# Designing a minibinder against an IclR-ED domain-containing protein from Chloroflexota

Target sequence: MPIMTDLAARLNETCDLSVYNRGEVYFIEVVQGSRALTVAAAVGRSLPVHATASGKVLLAHLPDAESEAALEGPLVAHTQRTITRPGELRRQLDVVRAQGFAFDDEELEPGVRAVSAPVRDRDGNVIAALSVTCPTSRLPLEGVSAVAAEARQAADAISRRLGWR

Starting binder sequence: MSERQWRELVDAVLEVLIEASEVPDKKERKRKAVSLLEKFVERNPEIDAEEAYFILGLLLGGSDGAELVAELARRSRRSR

Predicted starting complex, target first:
Amino acid sequence: MPIMTDLAARLNETCDLSVYNRGEVYFIEVVQGSRALTVAAAVGRSLPVHATASGKVLLAHLPDAESEAALEGPLVAHTQRTITRPGELRRQLDVVRAQGFAFDDEELEPGVRAVSAPVRDRDGNVIAALSVTCPTSRLPLEGVSAVAAEARQAADAISRRLGWR
Amino acid sequence: MSERQWRELVDAVLEVLIEASEVPDKKERKRKAVSLLEKFVERNPEIDAEEAYFILGLLLGGSDGAELVAELARRSRRSR
Repeated sequence: MPIMTDLAARLNETCDLSVYNRGEVYFIEVVQGSRALTVAAAVGRSLPVHATASGKVLLAHLPDAESEAALEGPLVAHTQRTITRPGELRRQLDVVRAQGFAFDDEELEPGVRAVSAPVRDRDGNVIAALSVTCPTSRLPLEGVSAVAAEARQAADAISRRLGWR
Repeated sequence: MSERQWRELVDAVLEVLIEASEVPDKKERKRKAVSLLEKFVERNPEIDAEEAYFILGLLLGGSDGAELVAELARRSRRSR
């Protein structure tokens, strides 16, 4: 995917394309960053939907019944920052829908941050999430908006190729 | 399958979806995507057809994707 390769080269951080599959985030394409300290990702790996930027993008755009079912499942604490209460997660999903991206602030793993943006088909349905994952040392909080804008622009470019207007 | 082969297959499925996106009607668009992927698989006999259909099912999502994968697998076996 040229759009993902260009994003990963420009940021020199790991990028992935992921889908919702049976209650989890499933990676279908990964472009690894080339720095010595790089967040590893692998095709076929599944991650918890509530504790990841990509999962929050995907949950935010599921049909209501399906997203509510996911919220009522166990919200396992992976770190002290993991969102473990359904009401708090629901409010986060409202923020994701309003701002057009999700942020994972060490919620799955200490020292790791991610941003994710929705990829849409022709009908406007979110079919995937495009994510950038960084060590916190390279993504301080004041830098999150700029990286999120990069992820959103790349995700929108993929979406426009899929016929989204 | 190697990760490189998988990536090429994902890219091929995404190109199928891009080409099918020109079709306005949702049902006809899905049929177009299926037809394009079947032709791609036919032209590339080294490709695992079941993996290609699995990736398409993931990107279509939900029960529609799973049903599509099952139907295409049945058609592929009959064509042999």

All structures and binding outcomes here are computed predictions, not measurements.

## Around target Ile28 and Arg161

The starting design is the current lead. Its Ile18 rests against target Arg161 and Leu162, and its Leu59 against Ile28. What follows from changing Ile18 to Met and Leu59 to Trp?

Prediction: Predicted affinity falls sharply, and the mutant has no reliable placement on the target. Tryptophan may be too bulky beside Ile28, or flexible methionine may fit less snugly than isoleucine.

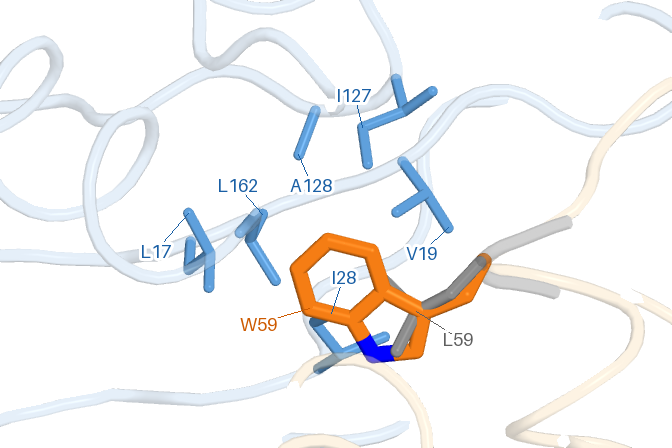
Leu59 to Trp near target Val19, Ile28 and Ile127, with the old side chain gray, the new one orange and target residues blue. Throughout, dashed lines are the polar contacts of just the one model drawn; only those that persist from model to model count as bonds in the text.

Binder Val10 lies against target Ile28 and Glu29. How does Val10 to Leu fare alongside Ile18 to Arg, at the Arg161 and Leu162 contact?

Prediction: The pair is predicted to impair binding severely, leaving no dependable bound model. Arginine would put positive charge beside target Arg161, and leucine may crowd a spot that fits valine.

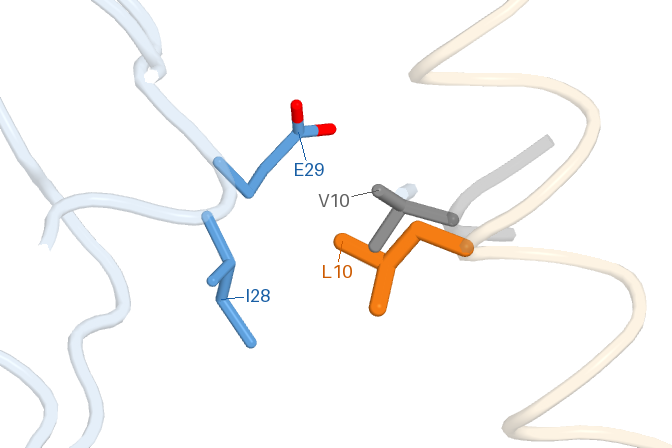
Val10 to Leu, with target Ile28 and Glu29.

Binder Glu15 forms a salt bridge with target Arg161. What if Glu15 to Tyr is combined with Val10 to Thr, beside Ile28 and Glu29?

Prediction: Predicted affinity falls. Thr10 touches Ile28 and hydrogen-bonds to its backbone, but binder Trp6 loses its own bond there, and Tyr15 only grazes target Pro2 and Arg161. New contacts elsewhere apparently cannot offset these changes and the missing salt bridge.

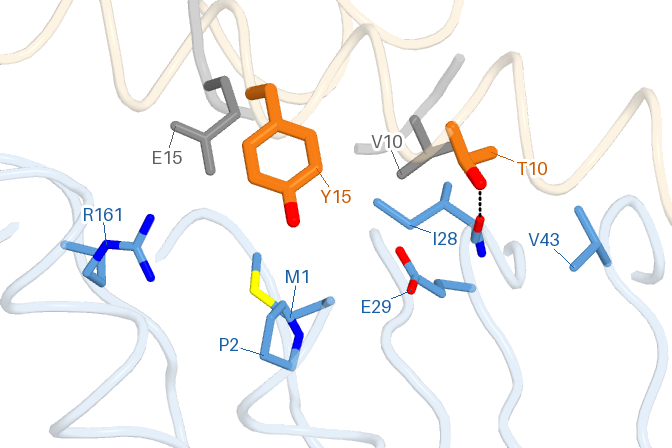
Val10 to Thr and Glu15 to Tyr, with target residues including Ile28, Glu29 and Arg161.

## Target Met1 and the Arg122 loop

Binder Leu14 touches target Met1, while binder Arg29 lies against the like-charged Arg122 and pairs with Asp123. What do Leu14 to Ala and Arg29 to Glu do?

Prediction: Predicted affinity drops steeply, and no convincing complex emerges. Alanine removes hydrophobic surface, and glutamate, though complementary to Arg122, would probably repel Asp123.

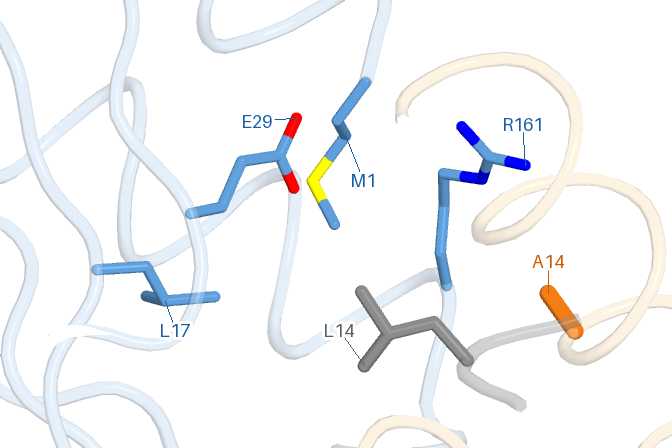
Leu14 to Ala, with target Met1, Leu17, Glu29 and Arg161.

Binder Ser21 touches target Leu162 and hydrogen-bonds through its backbone to Arg122. What comes of Ser21 to Glu with Leu14 to Glu, at the Met1 contact?

Prediction: These edits are predicted to impair binding greatly, and the mutant's position is uncertain. Both put charge against hydrophobic side chains, where shedding water is likely to be costly.

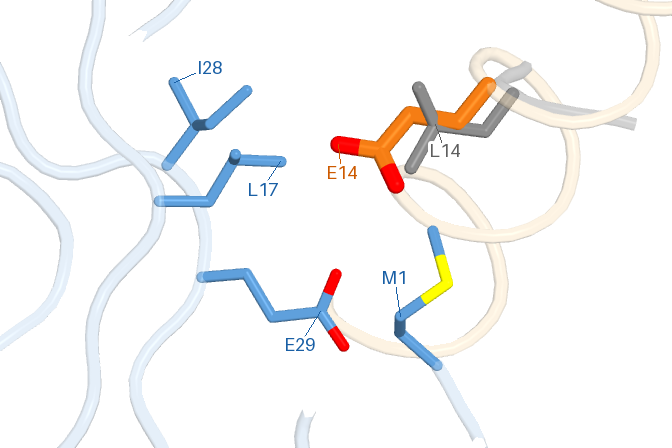
Leu14 to Glu near target Met1, Leu17, Ile28 and Glu29, with the mutant superimposed on the earlier design's pose.

Binder Arg7 forms a salt bridge with target Glu29 and hydrogen-bonds to the Val30 backbone. How does the design respond to Arg7 to Asp plus Ser21 to Thr, beside Arg122 and Leu162?

Prediction: Predicted affinity falls a long way, with no trustworthy binding arrangement. Aspartate would turn attraction to Glu29 into repulsion, and threonine's extra methyl group may not fit.

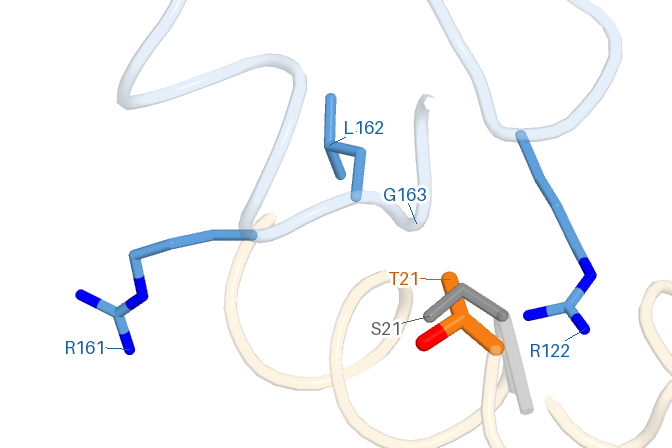
Ser21 to Thr, with target Arg122, Arg161, Leu162 and Gly163.

Binder Ile18 meets target Arg161 and Leu162, Arg29 meets Arg122 and Asp123, and Leu59 meets Ile28. What is the effect of Ile18 to Pro, Arg29 to Phe and Leu59 to Ala?

Prediction: The combination is predicted to impair binding heavily and yields no credible complex. Proline tends to disrupt helices, phenylalanine cannot form a salt bridge, and alanine may not reach Ile28. Any of these could be responsible.

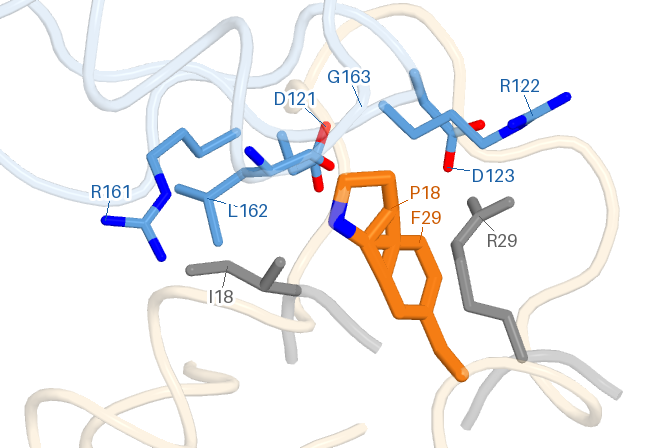
Ile18 to Pro and Arg29 to Phe near target Arg122, Asp123, Arg161 and Leu162, with the mutant overlaid on the earlier design's pose.

## From target Asp123 to the Ile28 strand

Binder Lys26 only brushes target Asp123 and Asn125, and binder Ala66 makes no lasting contact. What happens with Lys26 to Arg and Ala66 to Gln?

Prediction: Predicted affinity rises, and this mutant becomes the current lead. Arg26 forms a salt bridge with Asp123, while Gln66 has no stable partner. Arginine's broad charged tip plausibly engages the carboxylate better, although the two edits are not tested separately.

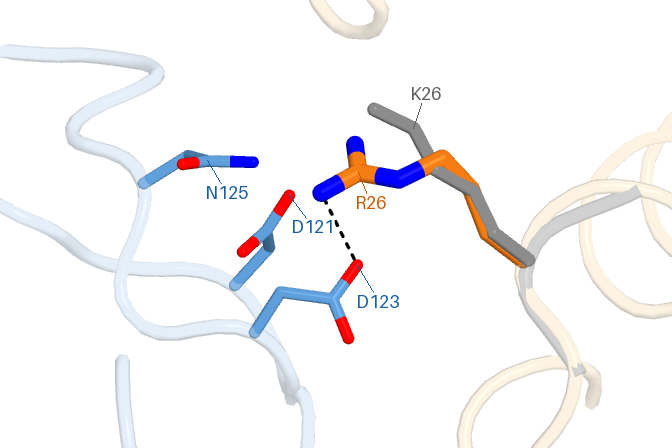
Lys26 to Arg, with target Asp121, Asp123 and Asn125.

In the current lead, Arg7 rests on target Glu29 and Leu59 on Ile28. Where do Arg7 to Val and Leu59 to Lys take the design?

Prediction: Predicted affinity plunges, and the mutant cannot be placed reliably. Valine gives up length and positive charge near Glu29, while lysine brings charge to a hydrophobic patch. Either could explain the loss.

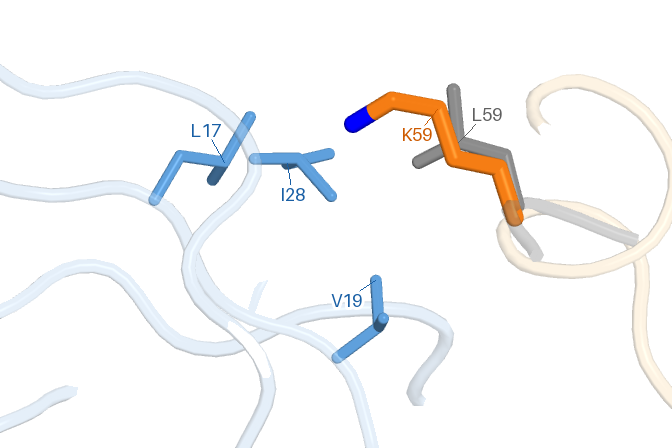
Leu59 to Lys near target Leu17, Val19 and Ile28, with the mutant set onto the earlier design's pose.

Binder Val10 contacts target Ile28 and Glu29. Binder Asp11, also near Glu29, touches Met1 and hydrogen-bonds to its backbone. What results from Val10 to Glu and Asp11 to Gln?

Prediction: The mutant is predicted to impair binding badly, with no well-defined complex. Glutamine removes one negative charge near Glu29, but glutamate adds another, probably in a more buried spot.

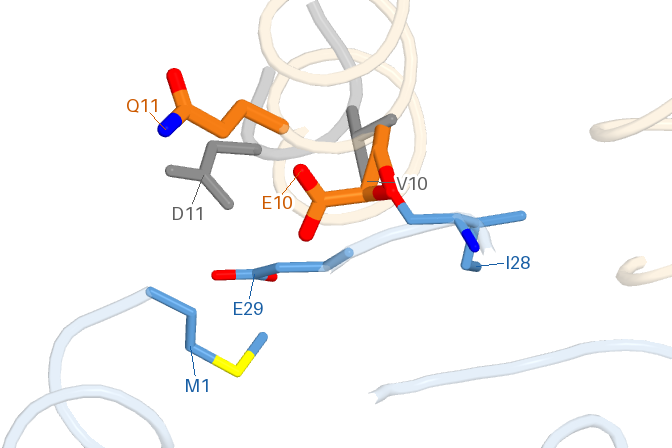
Val10 to Glu and Asp11 to Gln, with target Met1, Ile28 and Glu29.

Binder Val13 has no regular target contact, and Leu14 touches Met1. How do Val13 to Ile and Leu14 to Phe affect binding?

Prediction: They are predicted to improve binding, and both enter the current lead. Phe14 reaches target Met1, Leu17, Ile28 and Leu162, suggesting that its ring fills a hollow that leucine leaves partly empty. Ile13 makes no lasting contact but may contribute indirectly. Binder Leu17 gains contact with target Leu162 and binder Glu51 bonds to Tyr26, while Arg7 stops resting on Glu29 and Ile18 on Leu162.

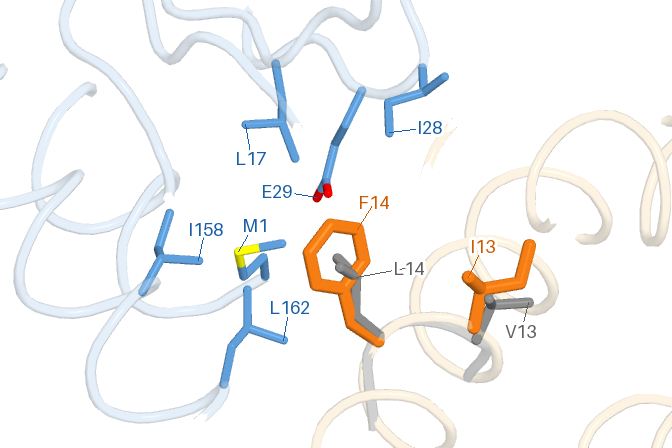
Leu14 to Phe and Val13 to Ile, with target residues including Met1, Leu17, Ile28 and Leu162.

## The binder's loop and target Asn21 and Tyr26

Binder loop residues Ser63, Asp64 and Gly65 make no persistent contact with the target. What about Ser63 to Gly, Asp64 to Ser and Gly65 to Asp?

Prediction: Predicted affinity rises, so the current lead takes all three edits. Ser64 settles against target Pro63, Gly63 skims target Tyr20 and Glu66, and Asp65 stays unengaged. Binder Gln66 now hydrogen-bonds to Asn21 and touches Arg22, and binder Ile55 meets Ile28. Moving the flexible glycine may let the loop sit closer.

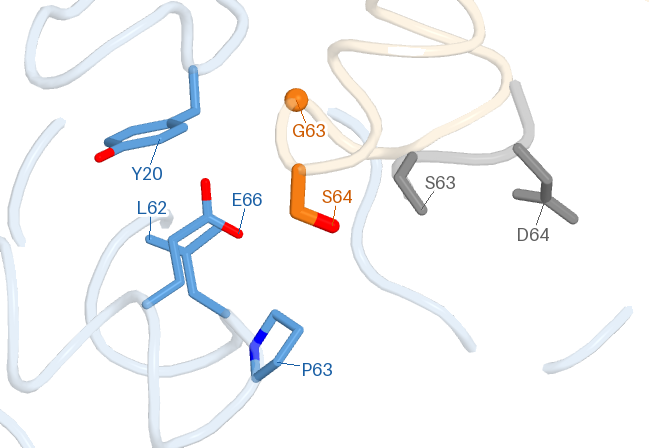
Asp64 to Ser and Ser63 to Gly near target Tyr20, Leu62, Pro63 and Glu66, with the old binder superimposed on the new pose.

Binder Arg29 lies against target Arg122 and pairs with Asp123, and binder Glu51 hydrogen-bonds to Tyr26. What is expected of Arg29 to Gln with Glu51 to Ala?

Prediction: Predicted affinity falls sharply. Gln29 scarcely reaches Arg122, and Ala51 has no stable contact. Losing both the salt bridge and the hydrogen bond probably outweighs any relief of repulsion from Arg122.

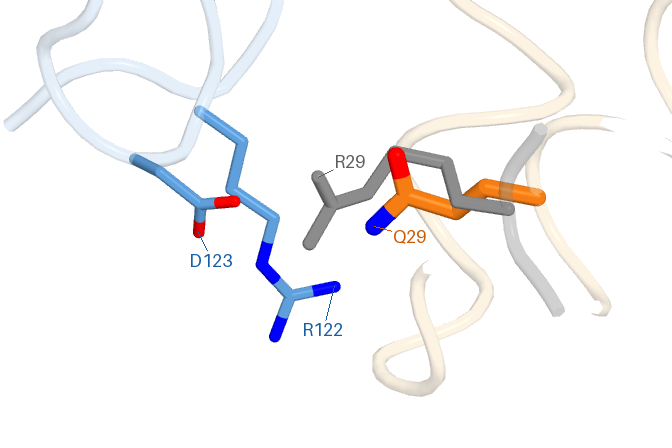
Arg29 to Gln, with target Arg122 and Asp123.

Binder Phe54 lies against target Asn21 and Tyr26, whereas Ser76 has no consistent contact. How do Phe54 to Lys and Ser76 to Gly compare with the current lead?

Prediction: Predicted affinity is essentially unchanged, and the edits are not kept. Lys54 makes only glancing contact with Asn21 and Tyr26, and Gly76 has no steady partner. The aromatic ring therefore seems dispensable.

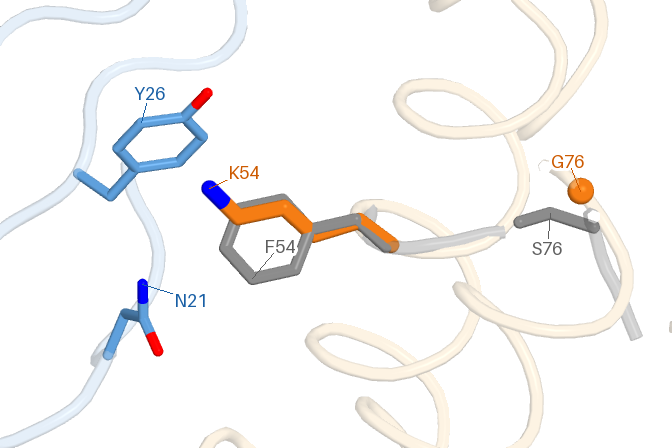
Phe54 to Lys and Ser76 to Gly, with target Asn21 and Tyr26.

Binder Arg26 pairs with target Asp123, Phe54 meets Asn21 and Tyr26, and Gly62 grazes target Tyr20, Leu62, Val126 and Ile127. What follows from Arg26 to Lys, Phe54 to Arg and Gly62 to Tyr?

Prediction: Together they are predicted to impair binding. Arg54 touches and hydrogen-bonds to target Tyr26, but Lys26 loses the salt bridge and Tyr62 finds no steady partner. Binder Ser64 and Gln66 also lose their contacts, perhaps because replacing glycine reshapes the loop.

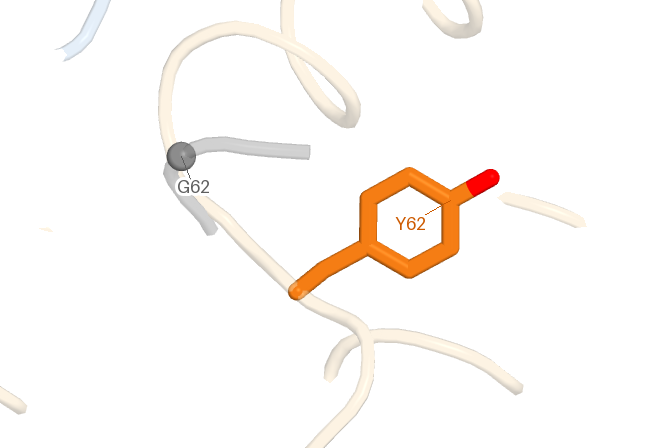
Gly62 to Tyr, with the old binder overlaid on the new pose and no target residue near enough to draw.

## What this target wants from a binder

The best design carries Val13 to Ile, Leu14 to Phe, Lys26 to Arg, Ser63 to Gly, Asp64 to Ser, Gly65 to Asp and Ala66 to Gln. Its predicted affinity is far above that of the starting design.

Final binder sequence: MSERQWRELVDAIFEVLIEASEVPDRKERKRKAVSLLEKFVERNPEIDAEEAYFILGLLLGGGSDQELVAELARRSRRSR

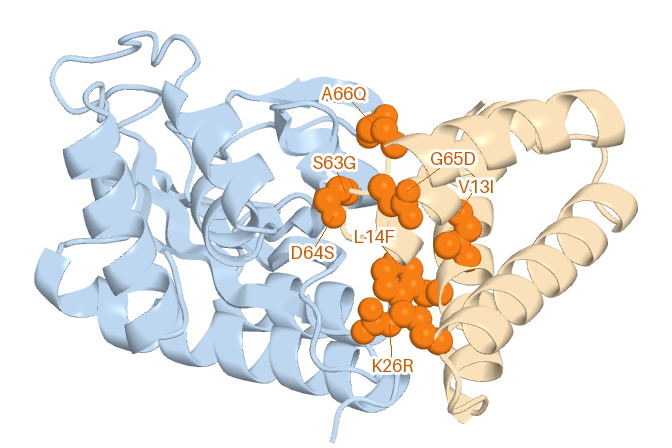
The whole final complex, with the target pale blue, the binder pale orange and side chains that differ from the start as orange spheres.

The predictions favor a hydrophobic center. Binder Phe14 spans target Met1, Leu17, Ile28 and Leu162, supported by Trp6, compact Val10, and aliphatic side chains at binder positions 17, 18, 55, 58 and 59. Around it, they favor arginines at binder positions 26 and 29 for target Asp123, glutamate at 15 for Arg161, and hydrogen-bonding side chains at 51 for Tyr26 and 66 for Asn21. Small residues appear to suit binder position 21 and loop positions 62 to 64, while position 54 seems tolerant.

Since edits always come in groups, the role of each is inferred. The predictions argue against putting charge in the hydrophobic center, shrinking Leu59 or the residue at 14, placing proline in the first helix, and giving up Arg7 or the salt bridges to target Asp123 and Arg161.